Designing a minibinder for a GTP pyrophosphokinase

The binder covers a surface near the N-terminus of a Planctomycetota GTP pyrophosphokinase, formed by helices and neighboring loops that mix nonpolar side chains with charged ones.

Target sequence: MLWPEIVERALRVAAYAHAEQKRKGGNLPYLYHPAAVAMILQRAGFTEPHVLAAAIMHDVIEDTPVTESDLRAEFPAEVVDWVCDLSEQKDDEQGRERSWKDRKEDQYQHIKHACLEVRAIKLADKLHNLQSMRYDAASGTMNWDRFNAPLDAILDFAVRMAEAAAADDAELAGLKTEVLSVIEELRGAAE

Starting sequence of the 88-residue binder: GDFDFDGYDADDFEDAFDAARDALDNYDDDMSEDEQDRLYEAASTALAFMALILKALDDEDDDDERDRLEDLYEEGLDVMSRFFKLNQ

This is the structural model for those sequences.
Amino acid sequence: MLWPEIVERALRVAAYAHAEQKRKGGNLPYLYHPAAVAMILQRAGFTEPHVLAAAIMHDVIEDTPVTESDLRAEFPAEVVDWVCDLSEQKDDEQGRERSWKDRKEDQYQHIKHACLEVRAIKLADKLHNLQSMRYDAASGTMNWDRFNAPLDAILDFAVRMAEAAAADDAELAGLKTEVLSVIEELRGAAE
Amino acid sequence: GDFDFDGYDADDFEDAFDAARDALDNYDDDMSEDEQDRLYEAASTALAFMALILKALDDEDDDDERDRLEDLYEEGLDVMSRFFKLNQ
């Protein structure tokens, strides 16, 4: 049985880093999101171990005390570079939290110039978040007030991101189509 | 329970791996889109539980409990090896 060692290492790091976020228990572990992003990529044909490792760890720097330096001690430079490229700085130079609009514009500008692997991970991340919203909307459990913007603004930005990330790359066309399809369903459900 | 990994017991892990194995055993190139979605949801759950086992192994000192965790991890490895091969 063959199992990519770097994927196992990424799982270990993600499990440790996200530990405080899952202390309450439940039917699905906290790690379901990064696992689902990796499986979306696998299904879409992005099966390289470095891509899957970066997908598993894509929120580690953004959401936990784990640092870029921590990851560079254990992972190849390209994996860490991709995780960093996927990570958002949430505060300005004065330590104040940035607005939703400024953060989204920065994300848009960054993805336009990102490599194929980062763009693929970003599309998979968006797909899973939209699928989760679709599930919550269909089940009646969605709390729309938790968002910093109206639904139509959120969906309009998701279209912009999908178009920018996918560009004209055939390898990303399937993921782009899936993302746009879920967005269309969410617009219909909100009517 | 007597076996707590972020609120999950051994049956939770075994159920996750059994669900993924069952989905793989029923794999068919003609699967509907809904069936494929369920297959990959099961794989996602299995992968997430493998990560929890790795975390538990870092902290477990009891030889019998370590053996149990390693057996569960091997079940996950068997399942994930099959998922890894689907796009080969």
């Amino acid at each position: 049985m063959l199992w990519p060692e770097i994927v196992e290492r990424a799982l270990r790091v993600a499990a440790y880093a996200h530990a405080e976020q899952k202390r309450k228990g439940g039917n699905l572990p906290y790690l379901y999101h990064p696992a689902a992003v990796a499986m979306i990529l696998q299904r879409a044909g992005f099966t390289e171990p470095h891509v899957l490792a970066a997908a598993i760890m894509h929120d580690v720097i953004e959401d936990t005390p784990v640092t870029e330096s921590d990851l560079r001690a254990e992972f190849p430079a390209e994996v860490v570079d991709w995780v960093c490229d996927l990570s958002e700085q949430k505060d300005d130079e004065q330590g104040r939290e940035r607005s939703w609009k400024d953060r989204k514009e920065d994300q848009y500008q960054h993805i336009k110039h990102a490599c194929l692997e980062v763009r693929a991970i970003k599309l998979a991340d968006k797909l899973h978040n939209l699928q989760s919203m679709r599930y919550d909307a269909a089940s009646g459990t969605m709390n729309w007030d938790r968002f910093n913007a109206p639904l139509d603004a959120i969906l309009d930005f998701a279209v912009r991101m999908a178009e920018a990330a996918a560009a004209d790359d055939a390898e990303l066309a399937g993921l782009k189509t899936e993302v746009l399809s879920v967005i269309e369903e969410l617009r219909g459900a909100a009517e | 329970g007597d076996f707590d990994f972020d609120g999950y017991d051994a049956d939770d892990f075994e159920d996750a791996f059994d669900a993924a194995r069952d989905a793989l055993d029923n794999y068919d190139d003609d699967m509907s889109e809904d069936e494929q979605d369920r297959l990959y949801e099961a794989a996602s759950t299995a992968l997430a539980f493998m990560a929890l086992i790795l975390k538990a192994l870092d902290d477990e000192d009891d030889d019998d409990e370590r053996d149990r965790l390693e057996d569960l991890y091997e079940e996950g490895l068997d399942v994930m090896s099959r998922f890894f091969k689907l796009n080969q």

All structures here are computed, so every binding effect is a prediction rather than a measurement. Each step makes replacements in the binder and is compared with the baseline, the best design up to that point.

What affinity change is expected for Glu41Asp/Glu74Asp?

Prediction: None to speak of. On the binder's second helix, Glu41 only grazes target Tyr32, whereas the shorter Asp hydrogen-bonds to it. Position 74, on the third helix, has no lasting target contact either way. The new bond brings no clear gain, and the baseline stays.

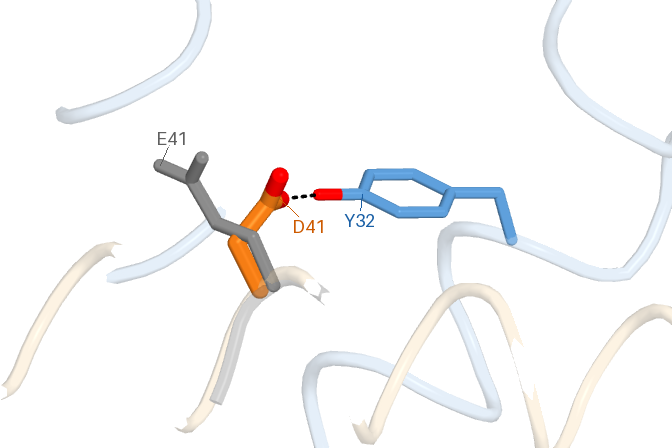
Glu41Asp beside target Tyr32, with the old side chain in gray, the new one in orange and target residues in blue. Throughout, dashed lines are the polar contacts of just the one model drawn; the text goes by what most predictions agree on, which may be fewer bonds.

Should I expect Leu47Tyr to leave binding intact, or change it?

Prediction: Change it, much for the worse. Leu47, on the second helix, sits against target Trp3, Leu11 and Ala35. Tyr keeps these contacts, reaches target Ile56 and hydrogen-bonds to the backbone of target Val7. However, the binder shifts, and its Met50, Ala51 and Lys55 lose contacts, suggesting that the ring is too large for this site.

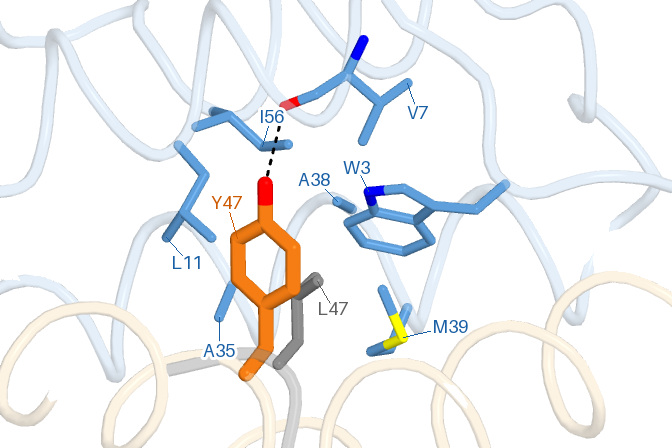
Leu47Tyr among target Trp3, Val7, Leu11, Ala35 and Ile56.

Does Ala43Arg/Ala48Phe show enhanced affinity over the baseline?

Prediction: No, greatly diminished. On the second helix, Ala43 touches target Met39, and Ala48 lies against target Pro29 and Leu31. The variant has no reliable modeled placement. A charge beside methionine or a ring in an alanine's space could be responsible, but the two are not tested separately.

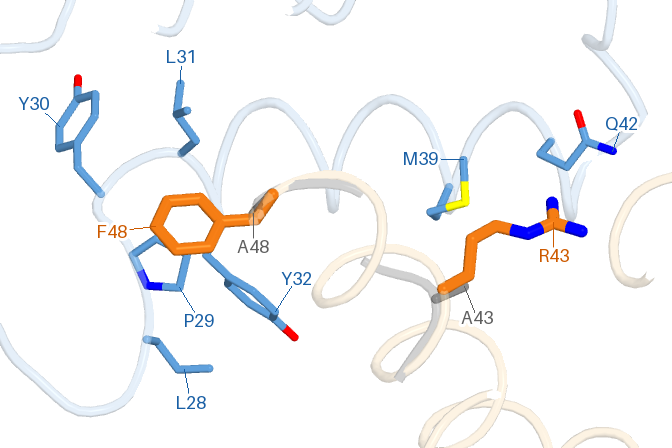
Ala43Arg/Ala48Phe laid onto the baseline's pose, near target Pro29, Leu31 and Met39.

Does Phe49Ile/Lys55Asp weaken or strengthen binding?

Prediction: It weakens binding sharply. In the baseline's second helix, Phe49 rests on target Pro29, while Lys55 runs along target Ala15 and Ala19. No convincing complex emerges for the variant. Ile lacks the flat ring that suits proline, and Asp lacks lysine's long hydrocarbon stem and reverses its charge, so either may contribute.

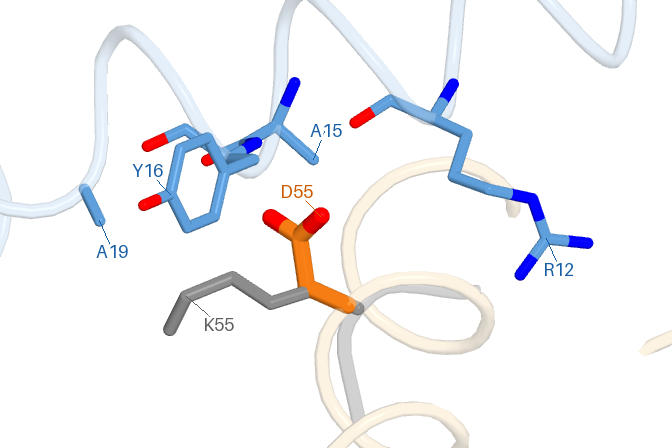
Lys55Asp laid onto the baseline's pose, with target Arg12, Ala15, Tyr16 and Ala19.

Would Asp6Gln/Phe83Ala make a better or a worse binder?

Prediction: A far worse one, with no dependable bound arrangement. Asp6, in the binder's opening loop, has no stable target contact. Phe83, on the third helix, hydrogen-bonds to target Gln42 through its backbone, which Ala could also do. These contacts do not explain the result.

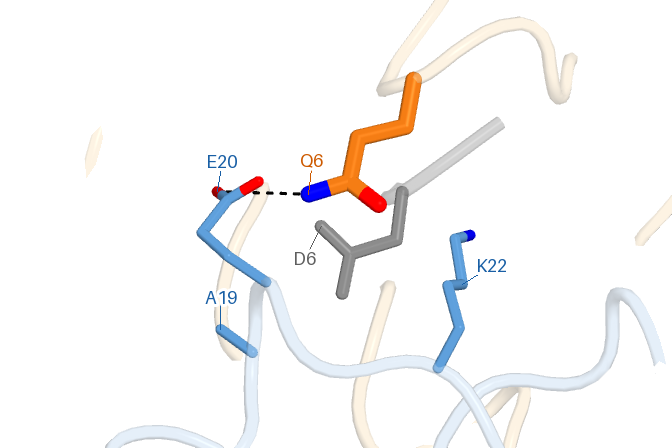
Asp6Gln near target Ala19, Glu20 and Lys22.

Is Ser44Ala/Thr45Ile going to bind the target worse?

Prediction: No, better. Ser44, on the second helix, contacts target Tyr32 and Ala36, and Ala adds target Ala35 and Met39. Thr45 only brushes target Leu28 and Tyr32, whereas Ile settles against both. Binder Phe83 and Phe84 also gain contact with target Met39, while Met80 loses it. Trading two hydroxyl-bearing side chains for nonpolar ones plausibly suits this greasy patch, though neither can be credited alone. The pair enters the baseline.

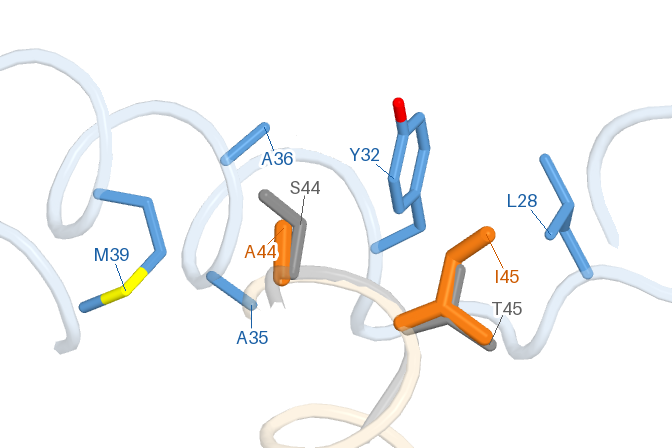
Ser44Ala/Thr45Ile facing target Leu28, Tyr32, Ala35, Ala36 and Met39.

How is affinity expected to change with Phe83Ile?

Prediction: It increases. Phe83 now leans on target Met39 and Gln42, which Ile hardly reaches. Next door, binder Phe84 gives up target Met39 and gains target Leu52. The smaller side chain may let its neighbor sit more comfortably, since its own contacts do not account for the gain. Ile83 is carried forward.

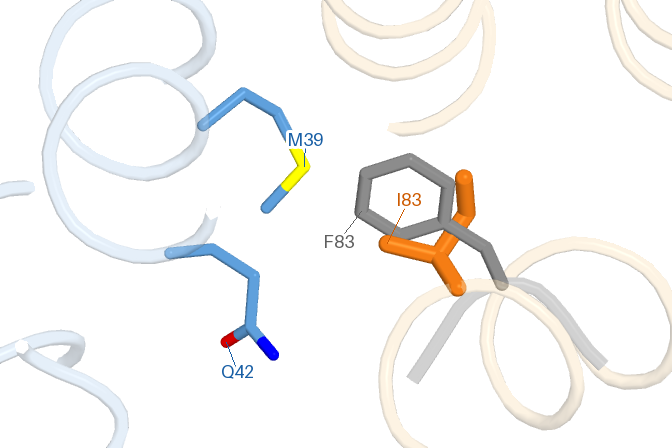
Phe83Ile beside target Met39 and Gln42.

Will Asp58Glu leave binding intact, or change it?

Prediction: Leave it about intact. Asp58, on the second helix, forms a salt bridge with target Arg12. The longer Glu lies against target Tyr16 instead. One interaction may offset the other, and Asp58 stays.

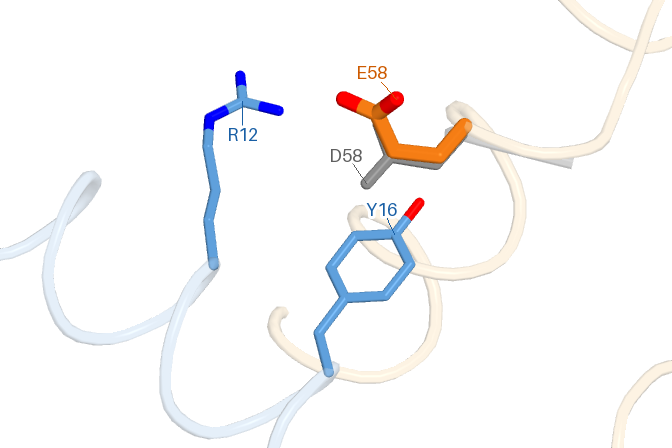
Asp58Glu with target Arg12 and Tyr16.

Does Glu41Gln show enhanced affinity over the baseline?

Prediction: No, comparable. Glu41 makes only glancing contact with target Tyr32. The neutral Gln hydrogen-bonds to it, while binder Lys55 loses target Ala19. As with Asp, this bond adds little, perhaps because water is an equally good partner. The baseline is unchanged.

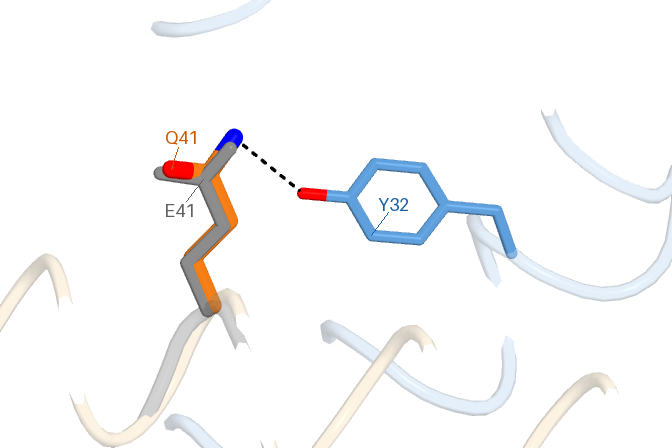
Glu41Gln next to target Tyr32.

Does Tyr40Pro/Ile83Lys strengthen or weaken binding?

Prediction: It weakens binding severely, leaving the binder's position uncertain. Tyr40, on the second helix, covers target Met39, Gln42 and Arg43, while Ile83 skims the first two. Proline removes the ring and can disrupt a helix, and Lys brings a charge near the methionine. Either or both could matter.

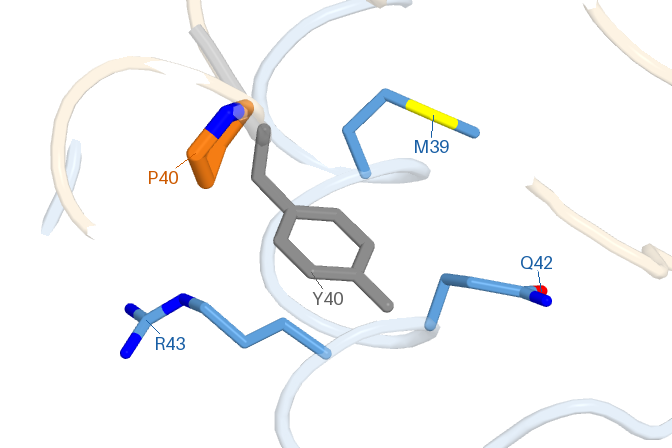
Tyr40Pro with target Met39, Gln42 and Arg43.

Could you assess whether Tyr40Ile makes a better or a worse binder?

Prediction: Neither; it stays comparable. Ile keeps tyrosine's contacts with target Met39 and Arg43 but loses target Gln42. Binder Asp37 gains a salt bridge to target Arg43 and Ile83 engages target Gln42, while Ala44, Leu54 and Phe84 each give up a contact. An aromatic ring appears optional here, but Tyr40 remains in the baseline.

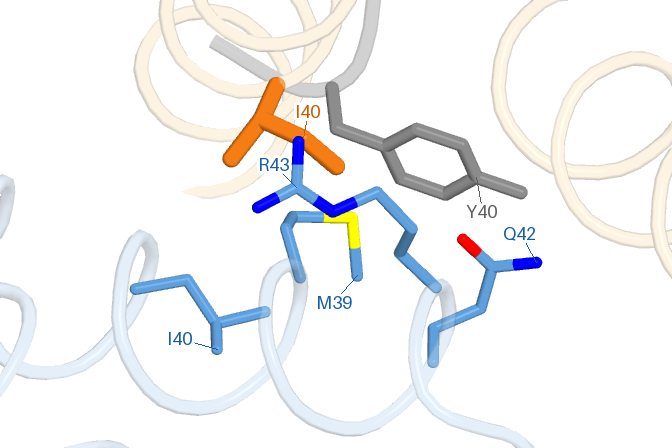
Tyr40Ile facing target Met39, Gln42 and Arg43.

Is Leu47Ser going to bind the target worse?

Prediction: Yes, much worse. Leu fills the space by target Trp3, Leu11 and Ala35, which the small, polar Ser scarcely touches. Together with the Tyr result, this suggests that the site needs a medium-sized nonpolar side chain.

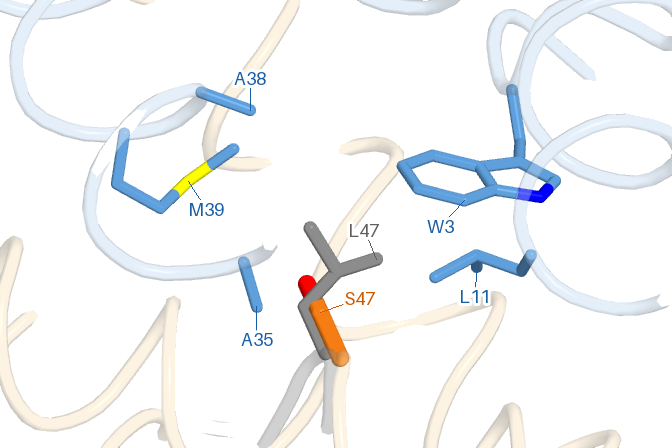
Leu47Ser among target Trp3, Leu11, Ala35 and Met39.

What is the expected affinity change for Ala43Leu/Leu77Val?

Prediction: An increase. Leu43 meets target Met39 as Ala did, with more nonpolar surface to offer. On the third helix, Leu77 contacts target Trp3, whereas Val contacts target Leu2. Binder Ser81 gains a hydrogen bond to that leucine's backbone, and binder Tyr8 gains one to target Arg23, although some packing is lost elsewhere. A closer fit to the target's N-terminus may help, but the replacements' shares are unknown. Both join the baseline.

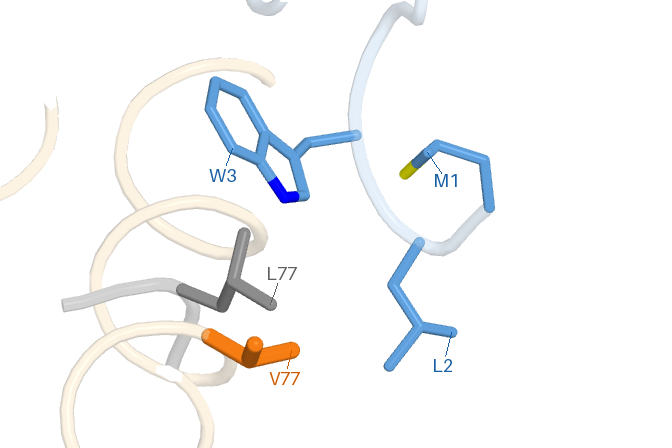
Leu77Val near target Met1, Leu2 and Trp3.

Should I expect Met31Ala/Met80Phe to preserve binding, or change it?

Prediction: Change it, greatly for the worse. Position 31, in a binder loop, stays clear of steady target contact. On the third helix, Met80 touches target Trp3, and Phe adds target Met39. Yet the hydrogen bonds just gained by binder Ser81 and Tyr8 disappear. The rigid ring may disturb the fit, though an effect of Ala31 on the binder's fold cannot be excluded.

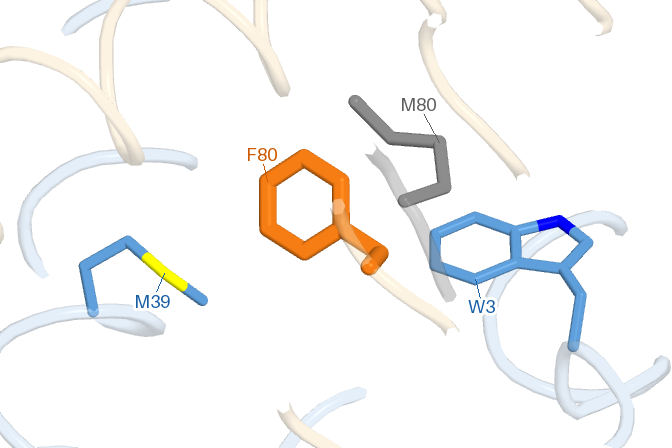
Met80Phe with target Trp3 and Met39.

Does Tyr40Phe/Leu54Gln show enhanced affinity over the baseline?

Prediction: No, strongly diminished, and the complex cannot be modeled with confidence. Tyr40 lies against target Met39 and Arg43. Leu54, further along the second helix, contacts target Glu8, Leu11 and Arg12. Since position 40 tolerated Ile, the likelier cause is polar Gln displacing leucine's nonpolar packing, but it was not tried alone.

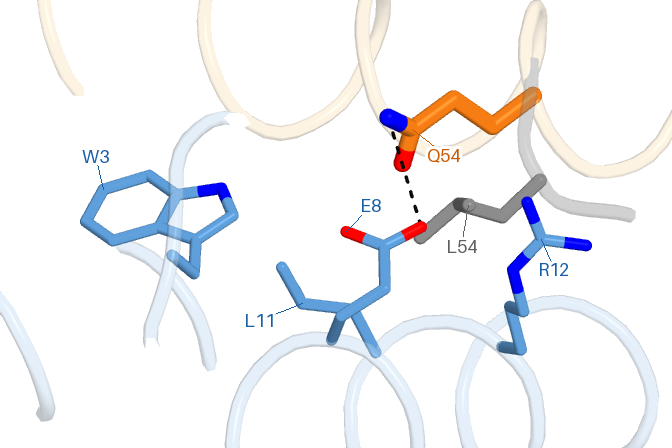
Leu54Gln among target Trp3, Glu8, Leu11 and Arg12.

The best design overall carries Ala43Leu/Ser44Ala/Thr45Ile/Leu77Val/Phe83Ile. It has a confidently modeled interface and is predicted to bind far better than the starting design.

Final sequence: GDFDFDGYDADDFEDAFDAARDALDNYDDDMSEDEQDRLYEALAIALAFMALILKALDDEDDDDERDRLEDLYEEGVDVMSRIFKLNQ

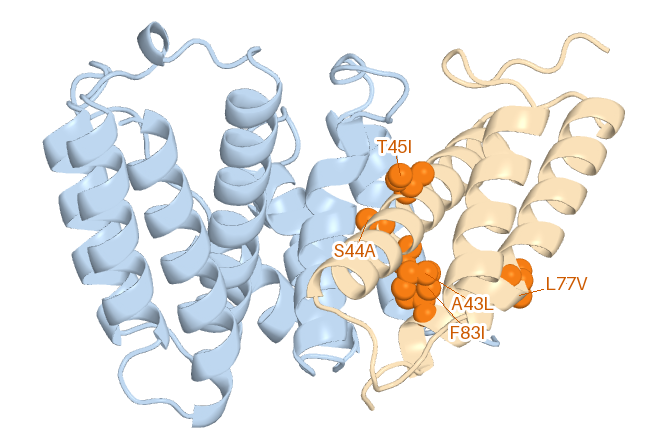
The final complex, with the target in pale blue, the binder in pale orange and side chains that differ from the start as orange spheres.

What does this target want from a binder?

The predictions favor a closely fitted, nonpolar face on the binder's second helix. Its best-supported anchor is Leu47, against target Leu11 and Ala35. Small Ala44 and larger Ile45 together suit the patch around target Tyr32, and Leu43 meets target Met39. Ala48, Phe49, Leu54 and Lys55 are worth keeping, although each was changed only as part of a pair.

On the third helix, the models favor Ile over Phe at 83, with Val77 by target Leu2, Met80 by target Trp3 and Phe84 reaching target Leu52. There is more latitude at 40 (Tyr or Ile), 41 (Glu, Asp or Gln) and 58 (Asp or Glu).

The predictions argue against Tyr or Ser at 47 and, less certainly, against rings at 48 or 80, proline at 40, and polar or charged replacements along the nonpolar face. They favor side chains sized to their space, since extra contacts or hydrogen bonds alone do not reliably improve the design.